# Designing an antibody against a ferredoxin reductase component

The surface this antibody covers is made largely of loops, with a short helix and a few strand residues, and it mixes acidic side chains with hydrophobic patches. It belongs to the ferredoxin reductase component of 3-ketosteroid-9-alpha-monooxygenase from Mycobacteriaceae, possibly a single domain of that protein.

Target sequence: MFKSLDSDPFAAVVIEEDDSDQEPATAVVTLDGTTHEVRWPRSATLLDVLLDKGLDAPFSCREGHCGACAVLKKSGDVEMKINDVLEPSDLEEGLILGCQATPVSDSVEVTYDE

Starting antibody Fv: VH: QVQLVQSGAEVKKPGSSVKVSCKASGGSISNLYLSWVRQAPGQGLEWMGWIFPSSGDTNYAQKFQGRVIITADESSNTAYMELNSLKSEDTAVYYCAKGVDRTRGSPSSAPTIHAAIWGQGTMVTVSS VL: DIVLTQTPLSLPVSLGDQASISCRSSQSRGEILRKFRLHWYLQKPGQSPKLLIYKASKRASGVPDRFSGSGSGTDFTLKISRVEAEDLGVYFCSQLDDSASITFGAGTKLELK

Modelled complex:
Amino acid sequence: MFKSLDSDPFAAVVIEEDDSDQEPATAVVTLDGTTHEVRWPRSATLLDVLLDKGLDAPFSCREGHCGACAVLKKSGDVEMKINDVLEPSDLEEGLILGCQATPVSDSVEVTYDE
Amino acid sequence: QVQLVQSGAEVKKPGSSVKVSCKASGGSISNLYLSWVRQAPGQGLEWMGWIFPSSGDTNYAQKFQGRVIITADESSNTAYMELNSLKSEDTAVYYCAKGVDRTRGSPSSAPTIHAAIWGQGTMVTVSS
Amino acid sequence: DIVLTQTPLSLPVSLGDQASISCRSSQSRGEILRKFRLHWYLQKPGQSPKLLIYKASKRASGVPDRFSGSGSGTDFTLKISRVEAEDLGVYFCSQLDDSASITFGAGTKLELK
Repeated sequence: MFKSLDSDPFAAVVIEEDDSDQEPATAVVTLDGTTHEVRWPRSATLLDVLLDKGLDAPFSCREGHCGACAVLKKSGDVEMKINDVLEPSDLEEGLILGCQATPVSDSVEVTYDE
Repeated sequence: QVQLVQSGAEVKKPGSSVKVSCKASGGSISNLYLSWVRQAPGQGLEWMGWIFPSSGDTNYAQKFQGRVIITADESSNTAYMELNSLKSEDTAVYYCAKGVDRTRGSPSSAPTIHAAIWGQGTMVTVSS
Repeated sequence: DIVLTQTPLSLPVSLGDQASISCRSSQSRGEILRKFRLHWYLQKPGQSPKLLIYKASKRASGVPDRFSGSGSGTDFTLKISRVEAEDLGVYFCSQLDDSASITFGAGTKLELK
């Protein structure tokens, strides 16, 4: 079966505003020895933007309860909608859940390598 | 205290299937991971897979992909592991194990996906 | 798949000895994620395994403080400061990988000399 996006005028014209109206943040991500700078829209999770860039970031459930998406935050601020896994001591070490994190600061640095 | 009670020992022929049950008492299987782990005689532990019963999500070890089916019935508070196409090397004790229920809010608790509480084990013997 | 290499496979001790058991991880992630994902179990003779240490260094509920866990790089260590008879059995490390799959080490048997 063949689909044509040209015949869906709503897909072409639908404009929805980001809730924040803020400029996207920057994610500085170190993965497998390489550091990437990735554009991070305020409404997107870290995992979504990494996967959209084609990076092989770890995940399983995407729902905040398995812990596979955990990553170390070195700088910046994020918020997480769901966190069933990280204890206060994990948060103090800088761990965040990439599948739940959205940026609060303009730049956030994370690493899978430390 | 939460306890996991498994079904009894089974003797099976090669090529058949086995379905082991794991019933929780003193707590719910909802909102926690339940894993199946086996141990061949004199050998170490081998993780087979887990289920998160409230979503039905499963994850299987690659070795068992296509042969194992893990299910859960929240209404009976019971999880199941079915292993198909049995071979003699499948002779082992099969354990269910549950993670910690984070909805009870203990920050010193084990992580949710880990096997904090274990069933008594079910011996499955596969012989000609 | 990750590989967990435990050493030694057998550790003979006298009661009252200090014991040290190692687990090395092949996981490519950094030290903090390797620690977060690494746990220790004890299986006493004739019993089911029991969780001892989680996230490399945190004692599970009811585990005596003579048990401690640590890690550096890819190497993880379980120490028993003074071995008691109830500590005899097989110790397994386990680790979660990037897909939330679980691997166990081969085990270290702690036994009397």

Numbering runs sequentially along each chain, rather than by an antibody scheme. Nothing here is measured: the structures are modelled, and each change's effect is inferred from them. Every candidate is built on and compared with the running best, initially the starting design, and its changes carry forward only if it takes that place.

## The acidic patch and the target's tail

What happens when heavy-chain arginine 102 to histidine is combined with light-chain lysine 55 to leucine?

Result: The pair is predicted to weaken binding greatly. The arginine lay against target Asp84 and Val85, and the lysine formed salt bridges with target Glu87 and Asp90. Removing positive charge opposite these acids may be costly, but the candidate cannot be placed reliably on the target.

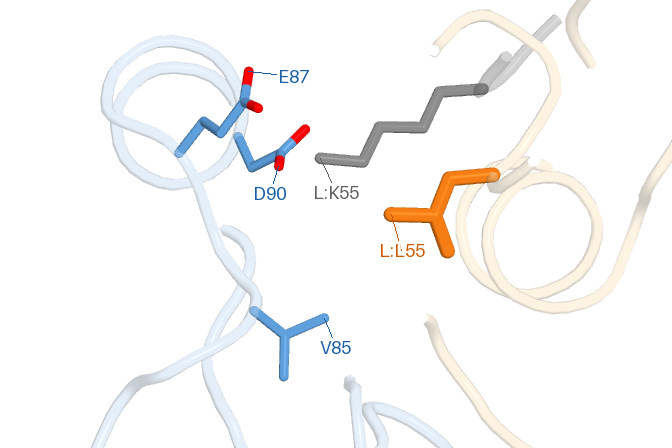
Light-chain lysine 55 to leucine near target Val85, Glu87 and Asp90, with the old side chain gray, the new one orange and target residues blue. The close-ups each come from a single predicted structure, whose polar contacts are dashed; some don't hold up in repeat predictions, and the text doesn't count them.

How does light-chain leucine 33 to proline, in CDR-L1, fare?

Result: It is expected to hurt badly. Leucine rested against target Ala70 and Tyr112. Proline is shorter and restricts the backbone, which could distort the loop, though no dependable complex emerges to show this.

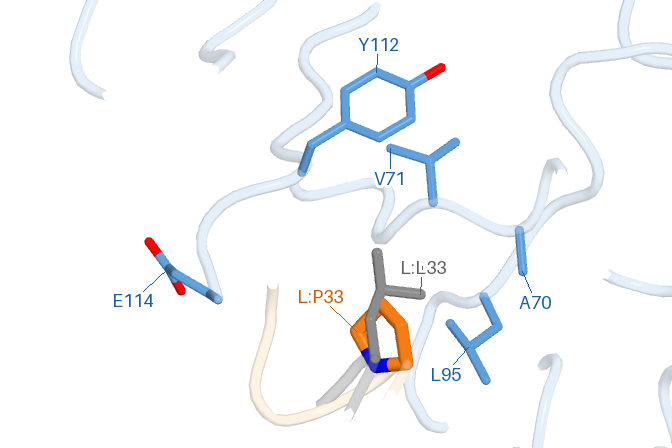
Light-chain leucine 33 to proline near target Ala70, Val71 and Tyr112.

What about light-chain glycine 30 to histidine with light-chain leucine 33 to tyrosine?

Result: Predicted binding weakens sharply. The glycine's backbone hydrogen-bonded to that of target Tyr112, which the leucine also touched. Two added rings might crowd this spot, but the binding geometry is too uncertain to blame either.

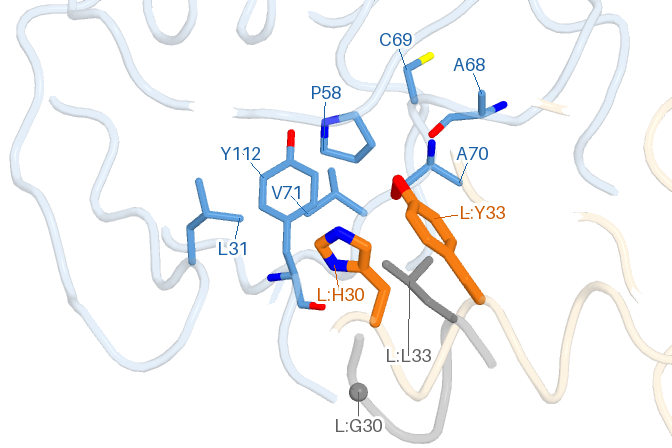
Light-chain glycine 30 to histidine and leucine 33 to tyrosine near target Pro58, Ala70 and Tyr112.

What does light-chain leucine 33 to isoleucine do?

Result: Predicted binding is essentially unchanged, and leucine stays. Isoleucine keeps the contact with target Tyr112 but loses Ala70. Matching size and hydrophobicity seem to matter more than exact shape.

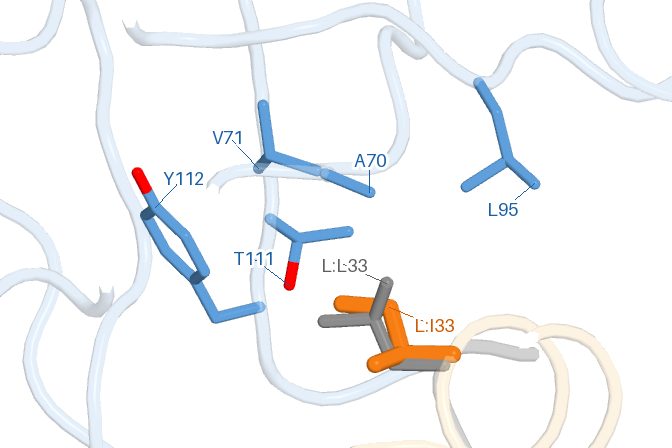
Light-chain leucine 33 to isoleucine near target Ala70 and Tyr112.

And light-chain arginine 29 to asparagine with light-chain glycine 30 to methionine?

Result: Together they are expected to hurt severely. The arginine formed a salt bridge with target Asp32 and touched Tyr112, the glycine's backbone partner. Lost charge or added bulk could be responsible; no trustworthy arrangement is available to inspect.

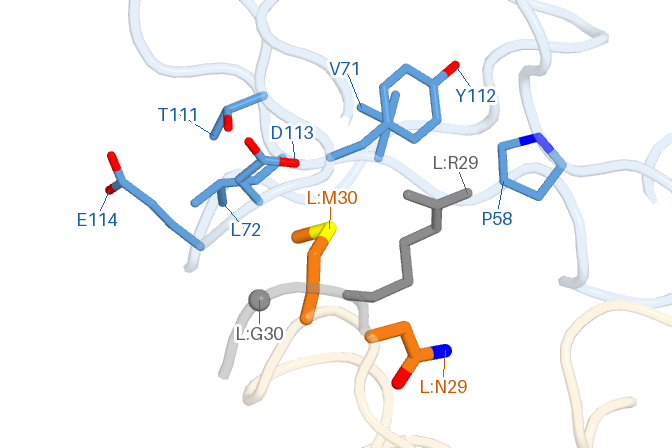
Light-chain arginine 29 to asparagine and glycine 30 to methionine near target Pro58, Tyr112 and Asp113.

## The loop around target His65

What follows from heavy-chain tyrosine 33 to isoleucine, in CDR-H1?

Result: This change is predicted to strengthen binding and gives a new running best. Tyrosine hydrogen-bonded to target His65 and lay against it and Cys66, whereas isoleucine only grazes His65. Meanwhile, heavy-chain Thr112 trades its bond to the His65 backbone for bonds to target Val85 and Glu87. The smaller residue may let CDR-H3 settle differently.

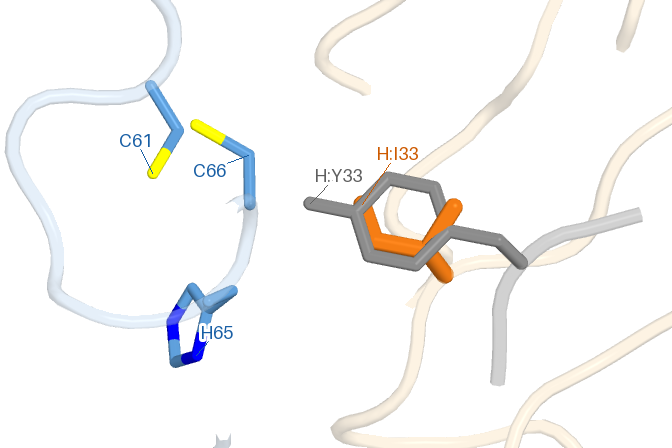
Heavy-chain tyrosine 33 to isoleucine near target Cys61, His65 and Cys66.

In CDR-H2, what comes of heavy-chain phenylalanine 52 to tyrosine with heavy-chain aspartate 57 to threonine?

Result: They are expected to help, and both enter the running best. Tyrosine keeps the ring contact with target His65 and adds a hydrogen bond. Aspartate sat near the like-charged target Glu63, to which threonine and heavy-chain Ser55 now hydrogen-bond. Relieved repulsion plausibly outweighs two lost bonds to target Glu87, though neither change is tested alone.

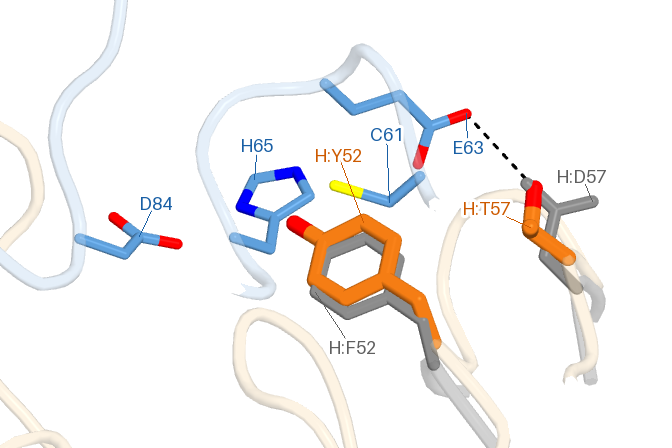
Heavy-chain phenylalanine 52 to tyrosine and aspartate 57 to threonine near target Glu63 and His65.

## The tail and the stretch from target Asp84 to Glu87

How does light-chain glycine 30 to alanine with light-chain isoleucine 32 to threonine compare?

Result: The combination is predicted to weaken binding. Alanine retains the backbone bond to target Tyr112 and adds contact with Asp113 and Glu114. Threonine still touches target Leu72 and Leu95, but both it and light-chain Glu31 lose their backbone bonds to Glu114. The new contacts apparently cannot repay that loosened pairing.

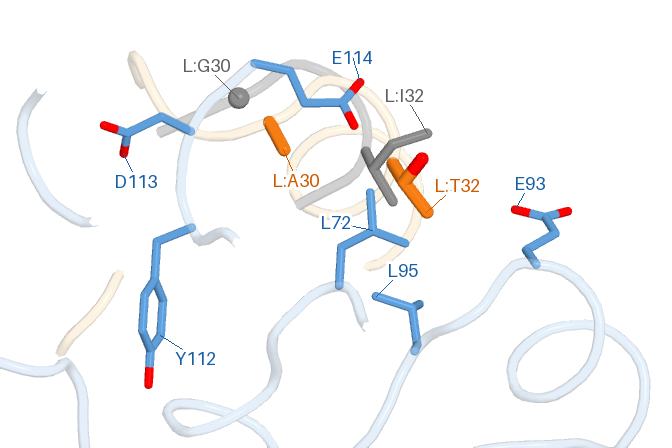
Light-chain glycine 30 to alanine and isoleucine 32 to threonine near target Leu72, Leu95 and Glu114.

Does heavy-chain alanine 110 to serine, in CDR-H3, matter?

Result: It is expected to make little difference and is dropped. Alanine has no consistent contact at this stage, and serine merely brushes target Glu87, so the hydroxyl seems to lack a firm partner.

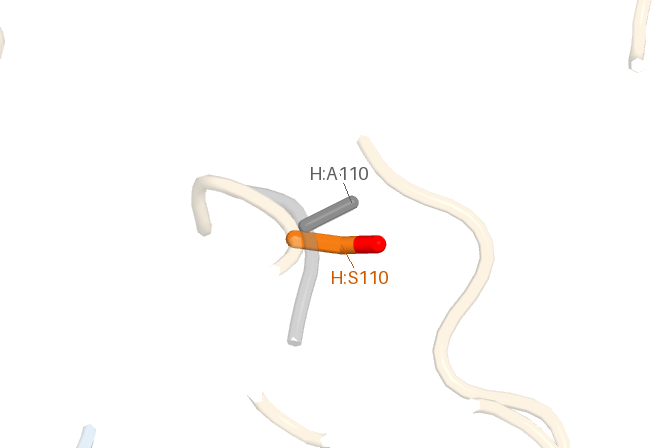
Heavy-chain alanine 110 to serine, with no target residue near enough to draw.

What about heavy-chain leucine 32 to tyrosine?

Result: Predicted binding holds level, and leucine remains. It touches target Asp84, while tyrosine finds no lasting contact, suggesting that this interaction contributes little.

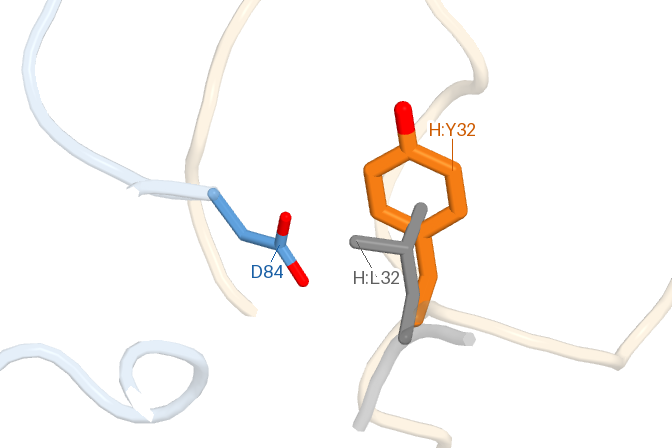
Heavy-chain leucine 32 to tyrosine near target Asp84.

Where do light-chain tyrosine 54 to lysine and light-chain aspartate 97 to tryptophan lead?

Result: They are predicted to weaken binding substantially. The framework tyrosine lay against target Glu87 and hydrogen-bonded to it; lysine offers a salt bridge instead. Tryptophan, like aspartate, scarcely reaches target Ala68. Losing the tyrosine ring or accommodating tryptophan may be costly, but the contacts do not explain so large a drop.

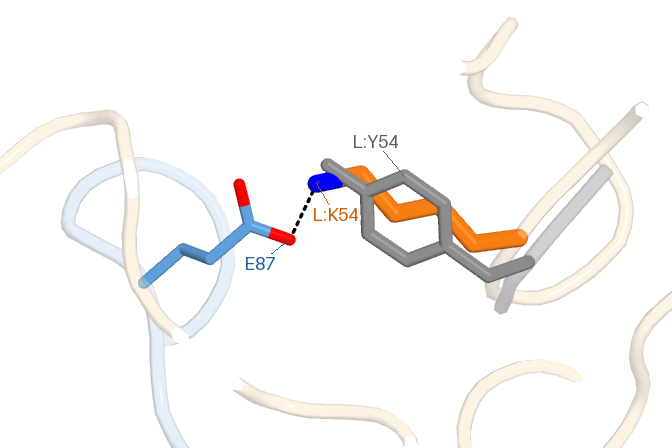
Light-chain tyrosine 54 to lysine near target Glu87.

What is the effect of light-chain leucine 33 to arginine?

Result: A large loss of binding is predicted. Arginine still touches target Tyr112 and swaps hydrophobic contact with Ala70 for a hydrogen bond to its backbone. Light-chain Gly30 and Asp98 lose their backbone bonds to target Tyr112 and Phe59, respectively. A long, charged side chain seems to disturb a site suited to leucine or isoleucine.

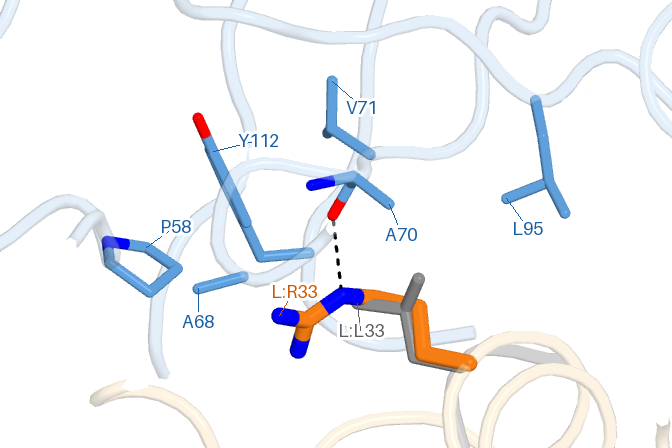
Light-chain leucine 33 to arginine near target Ala70, Val71 and Tyr112.

How do heavy-chain isoleucine 33 to threonine and light-chain glycine 30 to arginine fare?

Result: These are expected to hurt considerably. Isoleucine by now rests on target His65 and Cys66, contacts that threonine loses. Arginine bonds to the backbone of target Tyr112, but light-chain Leu33 and Phe36 slip off target Tyr112 and Ala70, respectively. Either loss of hydrophobic contact could contribute.

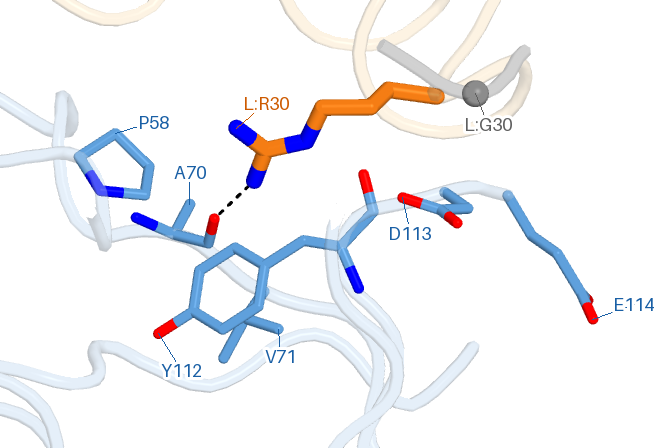
Light-chain glycine 30 to arginine near target Tyr112, Asp113 and Glu114.

And light-chain isoleucine 32 to arginine with light-chain aspartate 98 to phenylalanine?

Result: Binding is predicted to weaken markedly. Arginine keeps the contacts with target Leu72 and Glu114 but loses Leu95. Phenylalanine stays against target Pro58 yet gives up the backbone bond to Phe59. Light-chain Tyr54 also leaves target Glu87, so the disruption appears to spread.

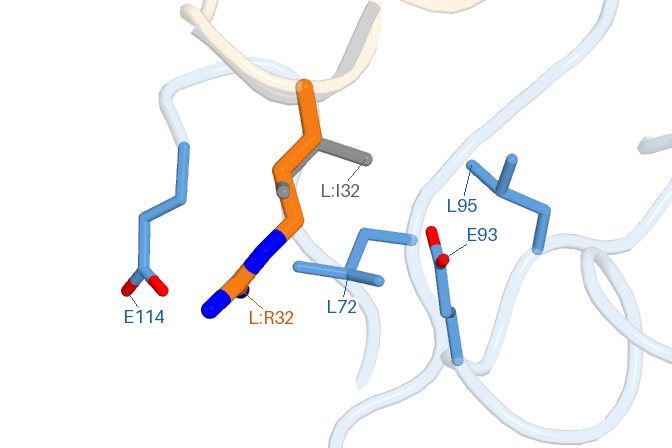
Light-chain isoleucine 32 to arginine near target Leu72, Leu95 and Glu114.

## CDR-H3 and the light-chain loops

What happens with heavy-chain glycine 99 to arginine and heavy-chain arginine 102 to asparagine?

Result: The pair is predicted to strengthen binding and joins the running best. Neither new residue touches the target consistently, and Arg102's bond to the backbone of target Asn83 disappears. Heavy-chain Arg104 takes over that bond and adds a salt bridge with target Asp84. The benefit probably comes from a reshaped CDR-H3, despite a lost hydrogen bond to target His65 and lost contacts with Cys66.

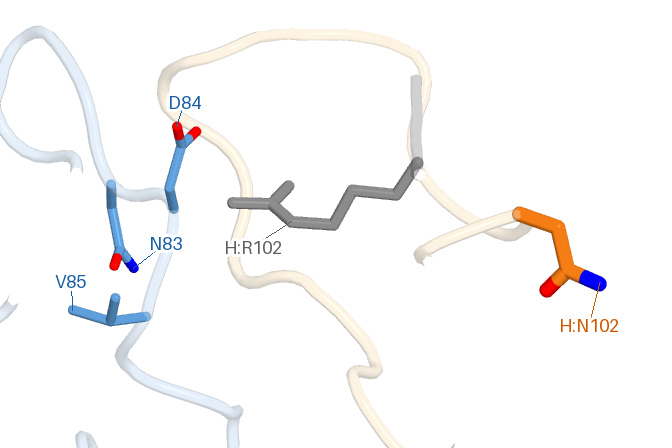
Heavy-chain arginine 102 to asparagine near target Asn83, Asp84 and Val85.

What does light-chain arginine 29 to leucine do?

Result: It is expected to hurt greatly. Leucine touches target Tyr112 but cannot replace the salt bridge with Asp32, and heavy-chain Arg104 also loses its bridge to target Asp84. Along with the earlier asparagine candidate, this suggests that light-chain position 29 needs its positive charge.

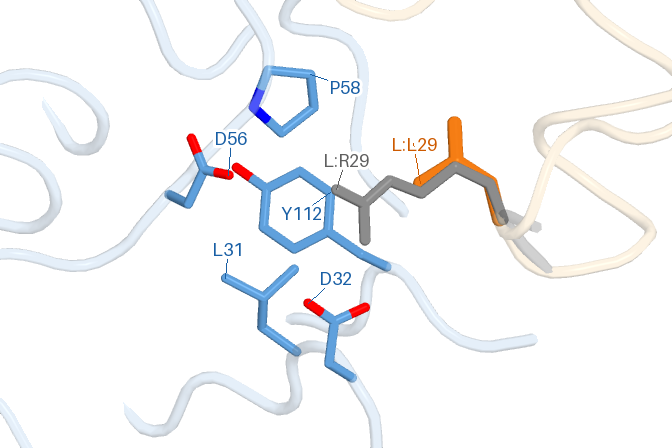
Light-chain arginine 29 to leucine near target Asp32 and Tyr112.

How does light-chain serine 99 to valine, in CDR-L3, compare?

Result: Predicted binding stays about the same, so serine is kept. Both residues bond to target Ser60 through their backbone, which may explain why the side chain matters little.

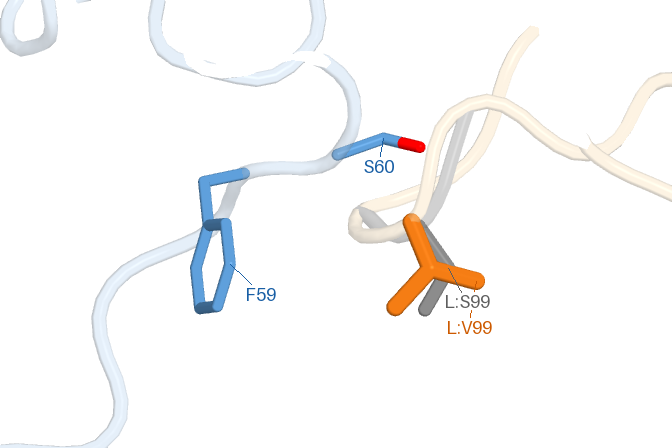
Light-chain serine 99 to valine near target Phe59 and Ser60.

## What this target wants from a binder

The best design is predicted to bind far more strongly than the start, with a confidently modelled interface. Its changes are all heavy-chain ones: tyrosine 33 to isoleucine, phenylalanine 52 to tyrosine, aspartate 57 to threonine, glycine 99 to arginine and arginine 102 to asparagine.

Final design: VH: QVQLVQSGAEVKKPGSSVKVSCKASGGSISNLILSWVRQAPGQGLEWMGWIYPSSGTTNYAQKFQGRVIITADESSNTAYMELNSLKSEDTAVYYCAKRVDNTRGSPSSAPTIHAAIWGQGTMVTVSS VL: DIVLTQTPLSLPVSLGDQASISCRSSQSRGEILRKFRLHWYLQKPGQSPKLLIYKASKRASGVPDRFSGSGSGTDFTLKISRVEAEDLGVYFCSQLDDSASITFGAGTKLELK

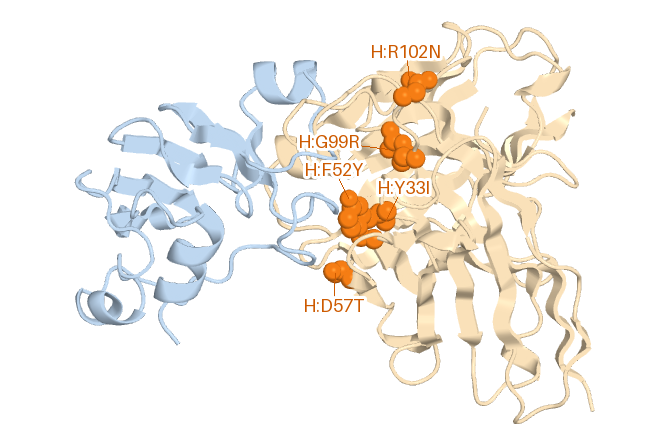
The whole final complex, with the target pale blue, the binder pale orange and side chains that differ from the start as orange spheres.

The predictions favor keeping the backbone pairing of light-chain residues 30 to 32 with target Tyr112 and Glu114. Light-chain position 33 suits leucine or isoleucine, while light-chain Ile32 and Phe36 cover the hydrophobic patch around target Leu95. Glycine looks safest at light-chain position 30, although its replacements always came with other changes.

They also favor positive charges facing the target's acids: light-chain Arg29 at Asp32, light-chain Lys55 and Lys58 around Glu87 and Asp90, and heavy-chain Arg104 at Asp84. On the heavy chain, they prefer isoleucine at 33 and an aromatic ring at 52 against target His65, with neutral hydrogen-bond donors at 55 and 57 facing target Glu63.

The modelled outcomes argue against an acid beside target Glu63, proline or arginine at light-chain position 33, removing the charge at light-chain position 29, and gaining side-chain contacts at the expense of backbone hydrogen bonds to the target's tail.